# Mutating a nanobody against the RCK C-terminal domain of PBPRA2144

The target was the RCK C-terminal domain of PBPRA2144, a putative transport protein from *Photobacterium profundum*.

Target sequence: KEAEEFEVQNGHKKQNLHTLNVAIRNPNLNGLQLKDVPALAEGDIVCSRLKRGEKLHVPRPDTRIETNDLLHLVGAKHALEKARLVIGE

Starting nanobody, numbered sequentially along the chain: EVQLVESGGGLVQAGGSLRLSCVASGISLSNDVLAWYRQPPGNERDWVATIFQEKTAYADSVKGRFTVSRDNAKNTLYLQMNSLEPEDTATYYCWDVTNNIWGQGTLVTVSS

Predicted complex (target, then binder):
């Protein structure tokens, strides 16, 4: 059955954008710059907003993140799912 | 009231070009993730292109033929569509992904 699945994998699949709001719960990420978070870079994920406490920011690649920051992420579904596992909820 | 309004659609022959515009009012687009989607007749909406700051991305079916851009001074998102094919026939929608606001769409019909 792998030949059939292999042929389906070569066919065009629906491409789509998804969004995810995720809080940083992984303490290993505290203090990193956004550009250095591998899960975001590998997945071609864009972070359009960062909320820290009650303040909402437009982050830059060199913006440093902190535990409990809330990130608004945009990207492919599979990439966001993988990023959430690394980052937190 | 926050609105996104698409324009520029119409009837064009295969091989032709169109430029779509999406003008925002009541909200600034300049720091947002913006996208174009299209809905072919009788089908679901499909992603076409995304722009955020200097980064752009395109669906495989339009890569090399379509270009997304924006003009922050005019608060307008654009889609330049070249080498149009009948399969590009659809209602085209702009979407402010960051704020989750959709336009109402503009129809593009590509005849063979």
């Amino acid at each position: 059955k792998e030949a059939e699945e292999f042929e389906v994998q070569n066919g065009h699949k629906k491409q789509n954008l998804h969004t995810l709001n995720v809080a940083i719960r992984n303490p290993n990420l505290n203090g990193l710059q956004l550009k250095d978070v591998p899960a975001l870079a590998e997945g071609d994920i864009v972070c359009s907003r960062l909320k820290r406490g009650e303040k909402l920011h437009v982050p830059r690649p060199d913006t440093r993140i902190e535990t409990n920051d809330l990130l608004h992420l945009v990207g492919a579904k599979h990439a966001l799912e993988k990023a959430r596992l690394v980052i937190g909820e | 009231e926050v609105q996104l309004v698409e324009s520029g659609g119409g009837l064009v022959q295969a091989g032709g070009s169109l430029r779509l515009s999406c003008v925002a009012s009541g909200i600034s687009l300049s720091n947002d993730v913006l996208a174009w989607y299209r809905q072919p007749p009788g089908n679901e909406r499909d992603w076409v292109a995304t722009i955020f700051q200097e980064k752009t991305a395109y669906a495989d079916s339009v890569k090399g033929r379509f270009t997304v851009s924006r003009d922050n001074a005019k608060n307008t998102l654009y889609l330049q569509m070249n080498s149009l094919e009948p399969e590009d026939t659809a209602t085209y929608y702009c979407w402010d992904v960051t704020n989750n606001i959709w336009g109402q769409g503009t129809l593009v019909t590509v005849s063979s």

Every structure and binding change here was predicted by computer, not measured.

## Trial 1: Val97

In this model, phenylalanine in place of the binder's Val97 appeared to leave it far worse at binding. The valine, in CDR3, had rested against the target's Val74. Phenylalanine kept the hydrophobic character and added bulk, but no reliable complex emerged to show what went wrong. The starting design remained the incumbent, the best so far.

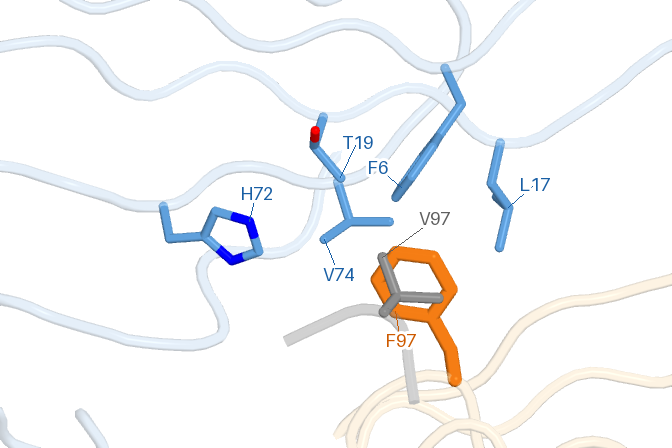
Phenylalanine (orange) in place of Val97 (gray), with target residues in blue, including Leu17, Thr19 and Val74. In every panel, a dashed line is a polar contact in that particular model; the discussion ignores those that don't recur across predictions.

## Trial 2: Phe52

If I had to sum up tyrosine in place of the binder's Phe52, the prediction was "much worse". The CDR2 ring had lain across the target's Val46 and Ser48, both in a strand. The variant had no trustworthy pose, so I could only guess that the snug site lacked room or a partner for the added hydroxyl.

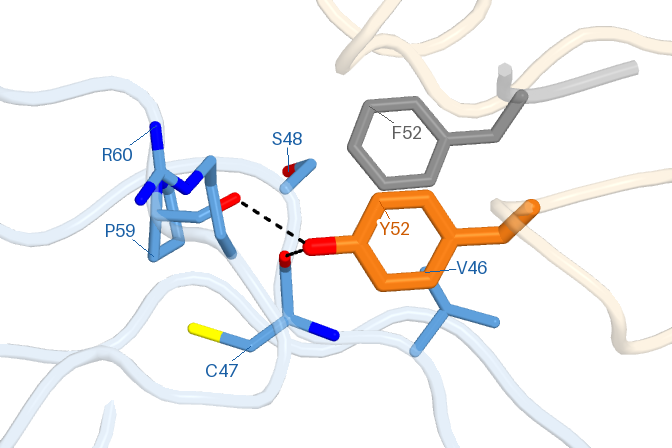
Tyrosine in place of Phe52, with target Val46, Cys47, Ser48, Pro59 and Arg60.

## Trial 3: Phe52

With aspartate in place of the binder's Phe52, predicted target engagement fell far below the incumbent's. The model could not place this variant with confidence either. A short, charged side chain was presumably a poor substitute for a flat hydrophobic ring over the target's Val46 and Ser48.

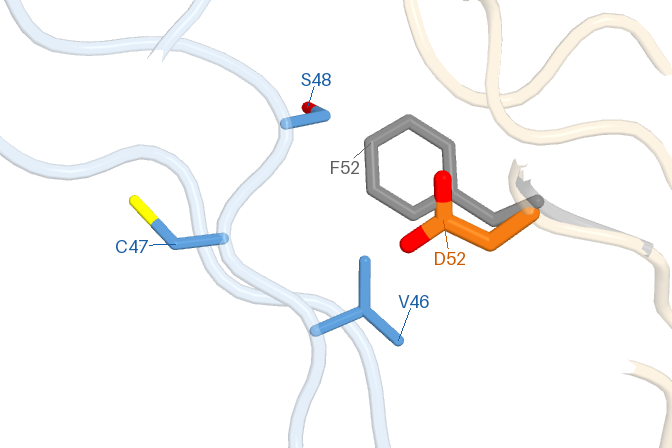
Aspartate in place of Phe52, laid onto the earlier pose, with target Val46, Cys47 and Ser48.

## Trial 4: Val33

Proline in place of the binder's Val33 appeared to make modelled binding far worse. The CDR1 valine had touched the target's Val74, and the variant gave no dependable pose. Proline restricts the backbone and removes an amide hydrogen, so it may have distorted the loop.

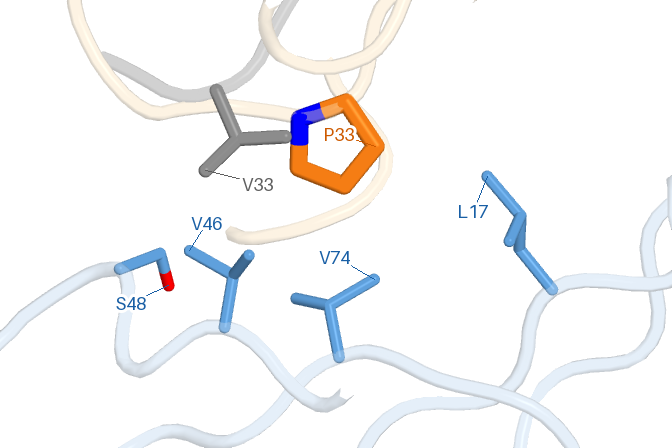
Proline in place of Val33, with target Leu17, Val46, Ser48 and Val74.

## Trial 5: Val33, Ala35 and Val97

My summary of leucine in place of the binder's Val33, leucine in place of Ala35 and serine in place of Val97 was "far worse, as predicted". Both valines had contacted the target's Val74, while Ala35 in CDR1 had only grazed the target's Leu17. The set added bulk twice and turned a hydrophobic contact polar, but without a credible complex I could not single out a cause.

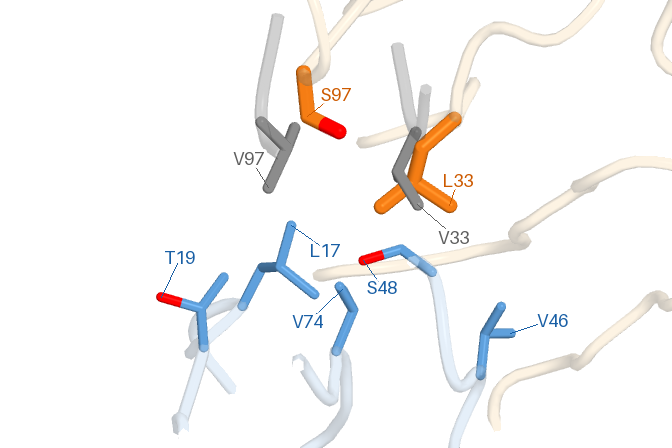
Leucine in place of Val33 and serine in place of Val97, with target Leu17, Thr19, Val46, Ser48 and Val74.

## Trial 6: Thr98

Leucine in place of the binder's Thr98 left predicted engagement comparable to the incumbent's. The CDR3 threonine had hydrogen-bonded to the target's Ser48 and pressed against both Ser48 and Arg49. Leucine, lacking a hydroxyl, kept only the packing on Ser48.

The pose also shifted. The binder's Val97 left the target's Val74, while the binder's Trp47, Gln53 and Lys55 gained hydrogen bonds to the target backbone at Gln15, Pro59 and Ile45, respectively. Gains and losses may have cancelled, and the incumbent stayed.

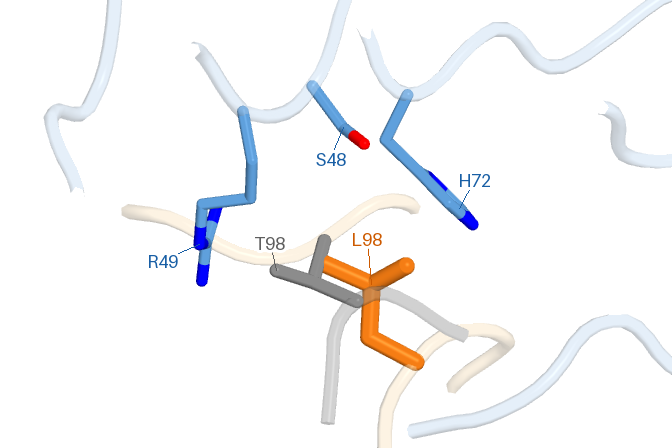
Leucine in place of Thr98, with target Ser48, Arg49 and His72.

## Trial 7: Asp32, Thr50 and Thr98

In this model, glycine in place of the binder's Asp32, serine in place of Thr50 and isoleucine in place of Thr98 together appeared to leave it much worse at binding. They removed CDR1's salt bridge to the target's Arg49, trimmed a CDR2 side chain touching the target's Leu17, and deleted the hydroxyl bonded to the target's Ser48. No convincing pose remained, and the blame could not be divided.

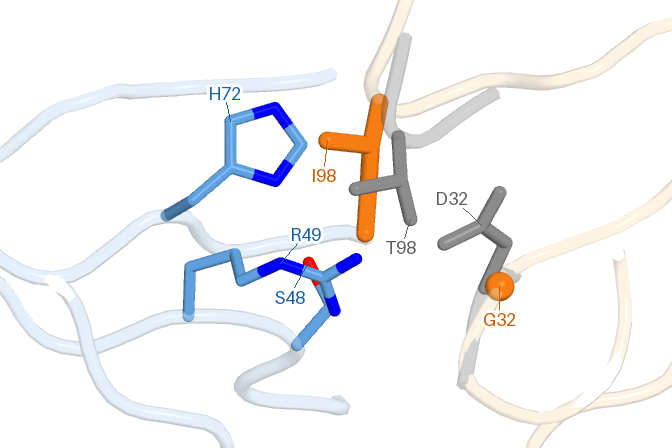
Isoleucine in place of Thr98 and glycine in place of Asp32, laid onto the earlier pose, with target Ser48, Arg49 and His72.

## Trial 8: Thr98

In a word, the prediction for aspartate in place of the binder's Thr98 was "better". Aspartate preserved the hydrogen bond to the target's Ser48 and the packing on Arg49, and it added a salt bridge to that arginine, whose positive guanidinium group can serve more than one carboxylate.

The binder's Gln53 and Lys55 gained bonds to the target backbone at Pro59 and Ile45, and Lys55 also met the target's Val46. Both bonds had appeared with the neutral leucine too, so the salt bridge seemed the likelier explanation. This design became the incumbent.

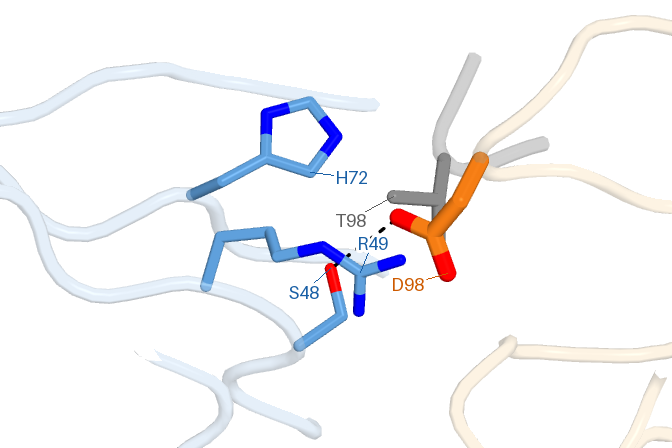
Aspartate in place of Thr98, with target Ser48, Arg49 and His72.

## Trial 9: Asp32, Val33 and Val97

With histidine in place of the binder's Asp32, tryptophan in place of Val33 and phenylalanine in place of Val97, computed engagement dropped far below the incumbent's. Asp32 had paired with the target's Arg49, both valines had touched the target's Val74, and Val33 had also reached the target's Val46. Lost charge or crowding could have been responsible, but the pose was too uncertain to tell.

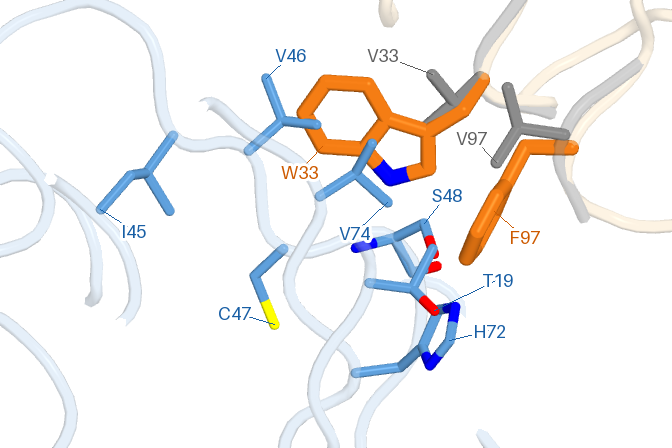
Tryptophan in place of Val33 and phenylalanine in place of Val97, laid onto the earlier pose, with target residues including Thr19, Val46, Ser48 and Val74.

## Trial 10: Asp32

Glutamine in place of the binder's Asp32 appeared to make modelled binding worse. The salt bridge to the target's Arg49 became a neutral hydrogen bond, suggesting that the charge itself mattered, even with Asp98 present. Elsewhere, the binder's Asp46 met the target's Lys14, and the binder's Trp95 lost contact with the target's Leu17.

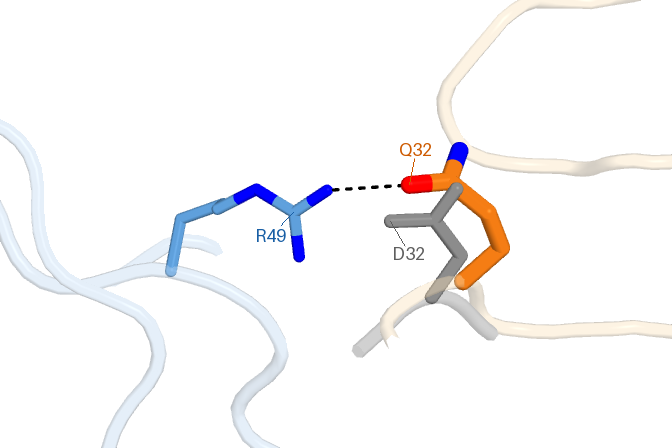
Glutamine in place of Asp32, with target Arg49.

## Trial 11: Asp32

If I had to sum up phenylalanine in place of the binder's Asp32, the prediction was "much worse". The ring lay against the target's Arg49 but offered neither a salt bridge nor a hydrogen bond, and the binder's Trp95 again left the target's Leu17. The order of aspartate, glutamine, then phenylalanine fitted a site that favored charge first and polarity second.

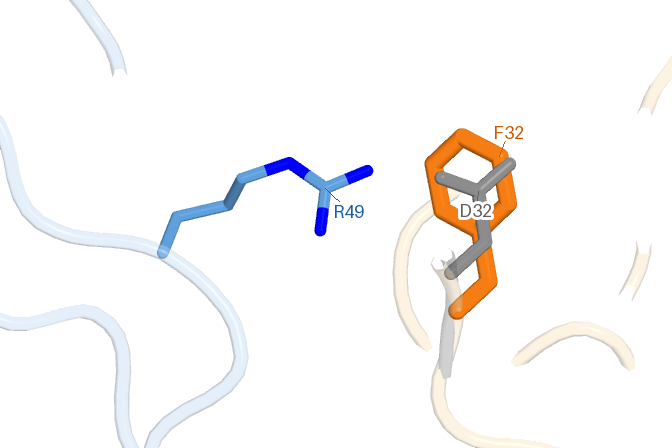
Phenylalanine in place of Asp32, with target Arg49.

## Trial 12: Ala35

Isoleucine in place of the binder's Ala35 reduced predicted engagement relative to the incumbent. It made firm contact with the target's Leu17, which alanine had only brushed. However, the binder's Thr50 lost Leu17, and its framework Tyr37 lost its hydrogen bond and packing with the target's Asn16.

New contacts from the binder's Val33 to the target's Ser48, and from the binder's Asp46 to the target's Lys14 and Gln15, evidently did not compensate. The branched side chain may have displaced its neighbors more than it filled empty space.

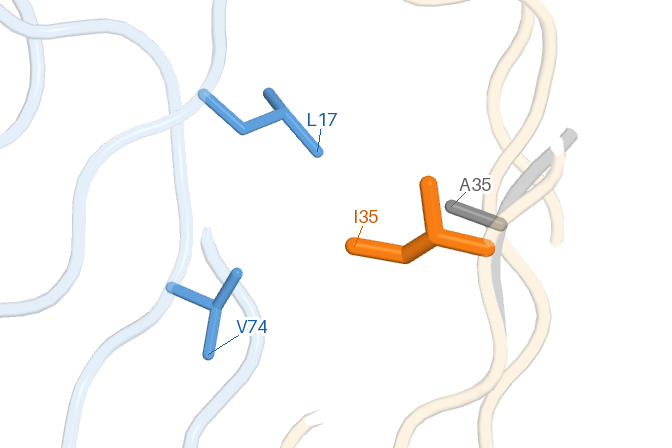
Isoleucine in place of Ala35, with target Leu17 and Val74.

## Trial 13: Gln53

In this model, lysine in place of the binder's Gln53 appeared to leave it far worse at binding. The CDR2 glutamine had hydrogen-bonded to the backbone of the target's Pro59, whereas lysine merely skimmed the target's Val58. The binder's Lys55 also lost the target's Ile45 and Val46, and the binder's Trp95 lost the target's Leu17. A positive charge near the target's Arg60 may have unsettled the loop.

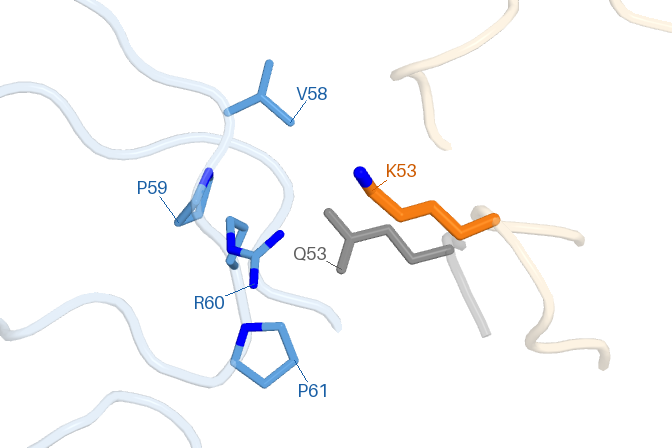
Lysine in place of Gln53, with target Val58, Pro59, Arg60 and Pro61.

## Trial 14: Ala57

My one-word summary of the prediction for phenylalanine in place of the binder's Ala57 was "better". The CDR2 alanine had touched only the target's Asp44, and the ring extended that contact to Val46, plausibly covering more hydrophobic surface. This apparently outweighed losing the binder's Lys55 bond to the target's Ile45 backbone and the binder's Trp95 contact with the target's Leu17. Phe57 joined Asp98 in the incumbent.

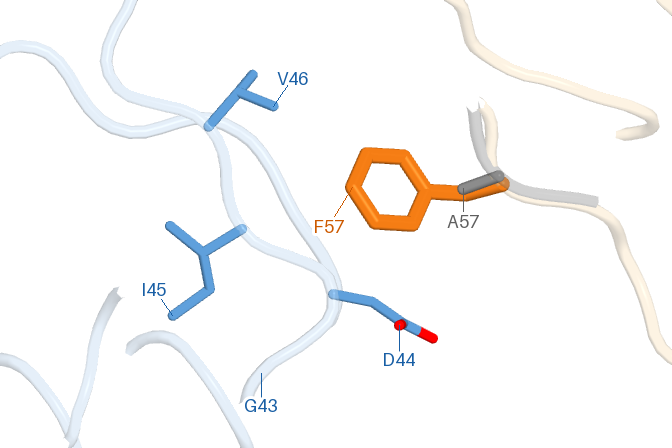
Phenylalanine in place of Ala57, with target Gly43, Asp44, Ile45 and Val46.

## Trial 15: Phe52

With leucine in place of the binder's Phe52, predicted engagement fell far short of the incumbent's. The ring had by then spanned the target's Val46, Cys47 and Ser48, and leucine yielded no reliable pose. Taken with tyrosine and aspartate, this suggested that the site needed phenylalanine's particular shape as well as its hydrophobicity.

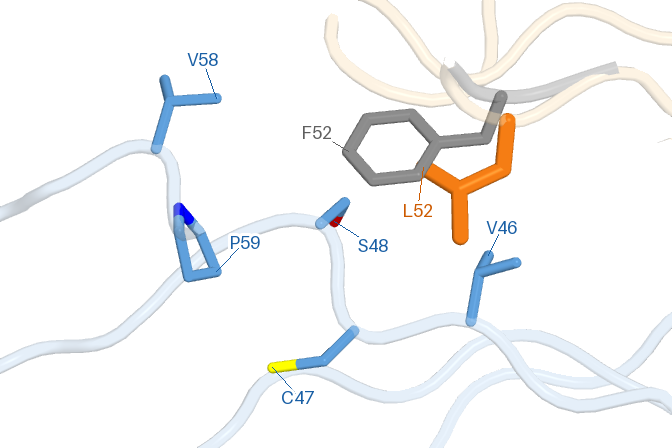
Leucine in place of Phe52, laid onto the earlier pose, with target Val46, Cys47, Ser48, Val58 and Pro59.

## Trial 16: Asn99

Glutamate in place of the binder's Asn99 appeared to leave modelled binding no better or worse. Neither side chain at this CDR3 position made lasting contact with the target. Unlike the acid next door at 98, this one found no partner, and it was not kept.

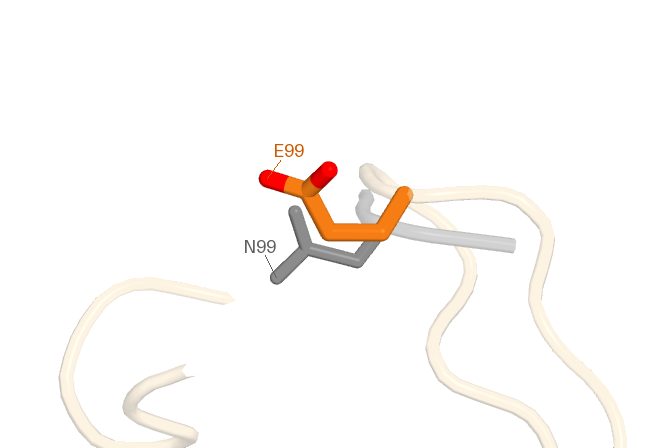
Glutamate in place of Asn99, with no target residue close enough to be drawn.

## Trial 17: Thr50, Thr56 and Val97

If I had to sum up leucine in place of the binder's Thr50, lysine in place of Thr56 and phenylalanine in place of Val97, the prediction was "better". Leu50 kept threonine's contact with the target's Leu17 and added Val46. Phe97 kept the target's Val74 and reached Leu17 and Thr19. Position 56, in CDR2, had no steady target contact before or after.

The binder's Val33 gained the target's Val46 and Ser48, and the binder's Lys55 bonded to the target's Ala41 backbone. The binder's Tyr37 lost its hydrogen bonds to the target's Asn16 and Leu17, and the binder's Phe52 left the target's Cys47.

Fuller hydrophobic packing was a plausible explanation, but no single mutation could take the credit. Phe97 had fared very badly alone in trial 1, so its effect probably depended on the surrounding residues. All three mutations were kept.

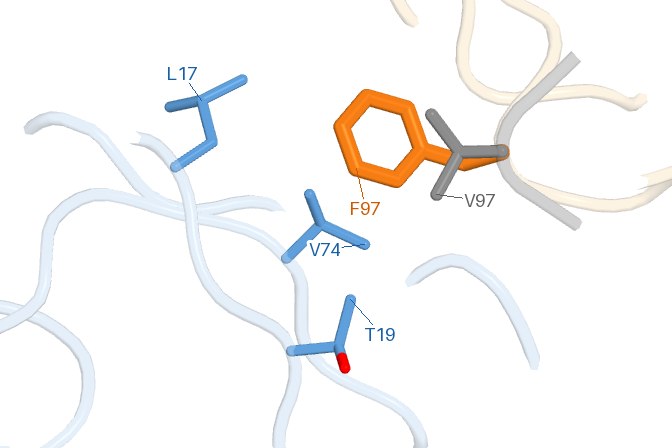
Phenylalanine in place of Val97, with target Leu17, Thr19 and Val74.

## The resulting design

The best design was that of trial 17, carrying Leu50, Lys56, Phe57, Phe97 and Asp98. It had a confidently modelled interface and was predicted to bind far better than the start.

Final sequence: EVQLVESGGGLVQAGGSLRLSCVASGISLSNDVLAWYRQPPGNERDWVALIFQEKKFYADSVKGRFTVSRDNAKNTLYLQMNSLEPEDTATYYCWDFDNNIWGQGTLVTVSS

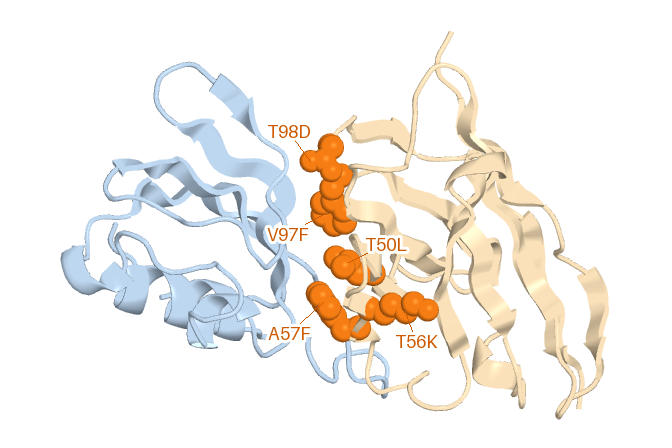
The whole final complex, with the target pale blue, the binder pale orange and the side chains that differ from the start as orange spheres.

## What this target wanted from a binder

The predictions favored acids at binder positions 32 and 98, both paired with the target's Arg49. They also favored hydrophobic cover over the target's Leu17, Val46 and Val74, supplied by the binder's Val33, Leu50, Phe52, Phe57 and Phe97. Phe52 tolerated none of the replacements tried, Phe57 helped as a single mutation, and Leu50 and Phe97 helped only as members of a set.

Around that core, the binder's Gln53 and Lys55 hydrogen-bonded to the target backbone. In the framework, Glu44 and Asp46 paired with the target's Lys14, and Trp47 lay on the target's Gln15 and Leu17, though no trial tested these positions.

The predictions argued against removing the binder's charge at 32, replacing Phe52, or introducing proline at 33, isoleucine at 35 or lysine at 53. Added bulk and charge tended to pay when they reached a complementary partner while leaving the core contacts in place.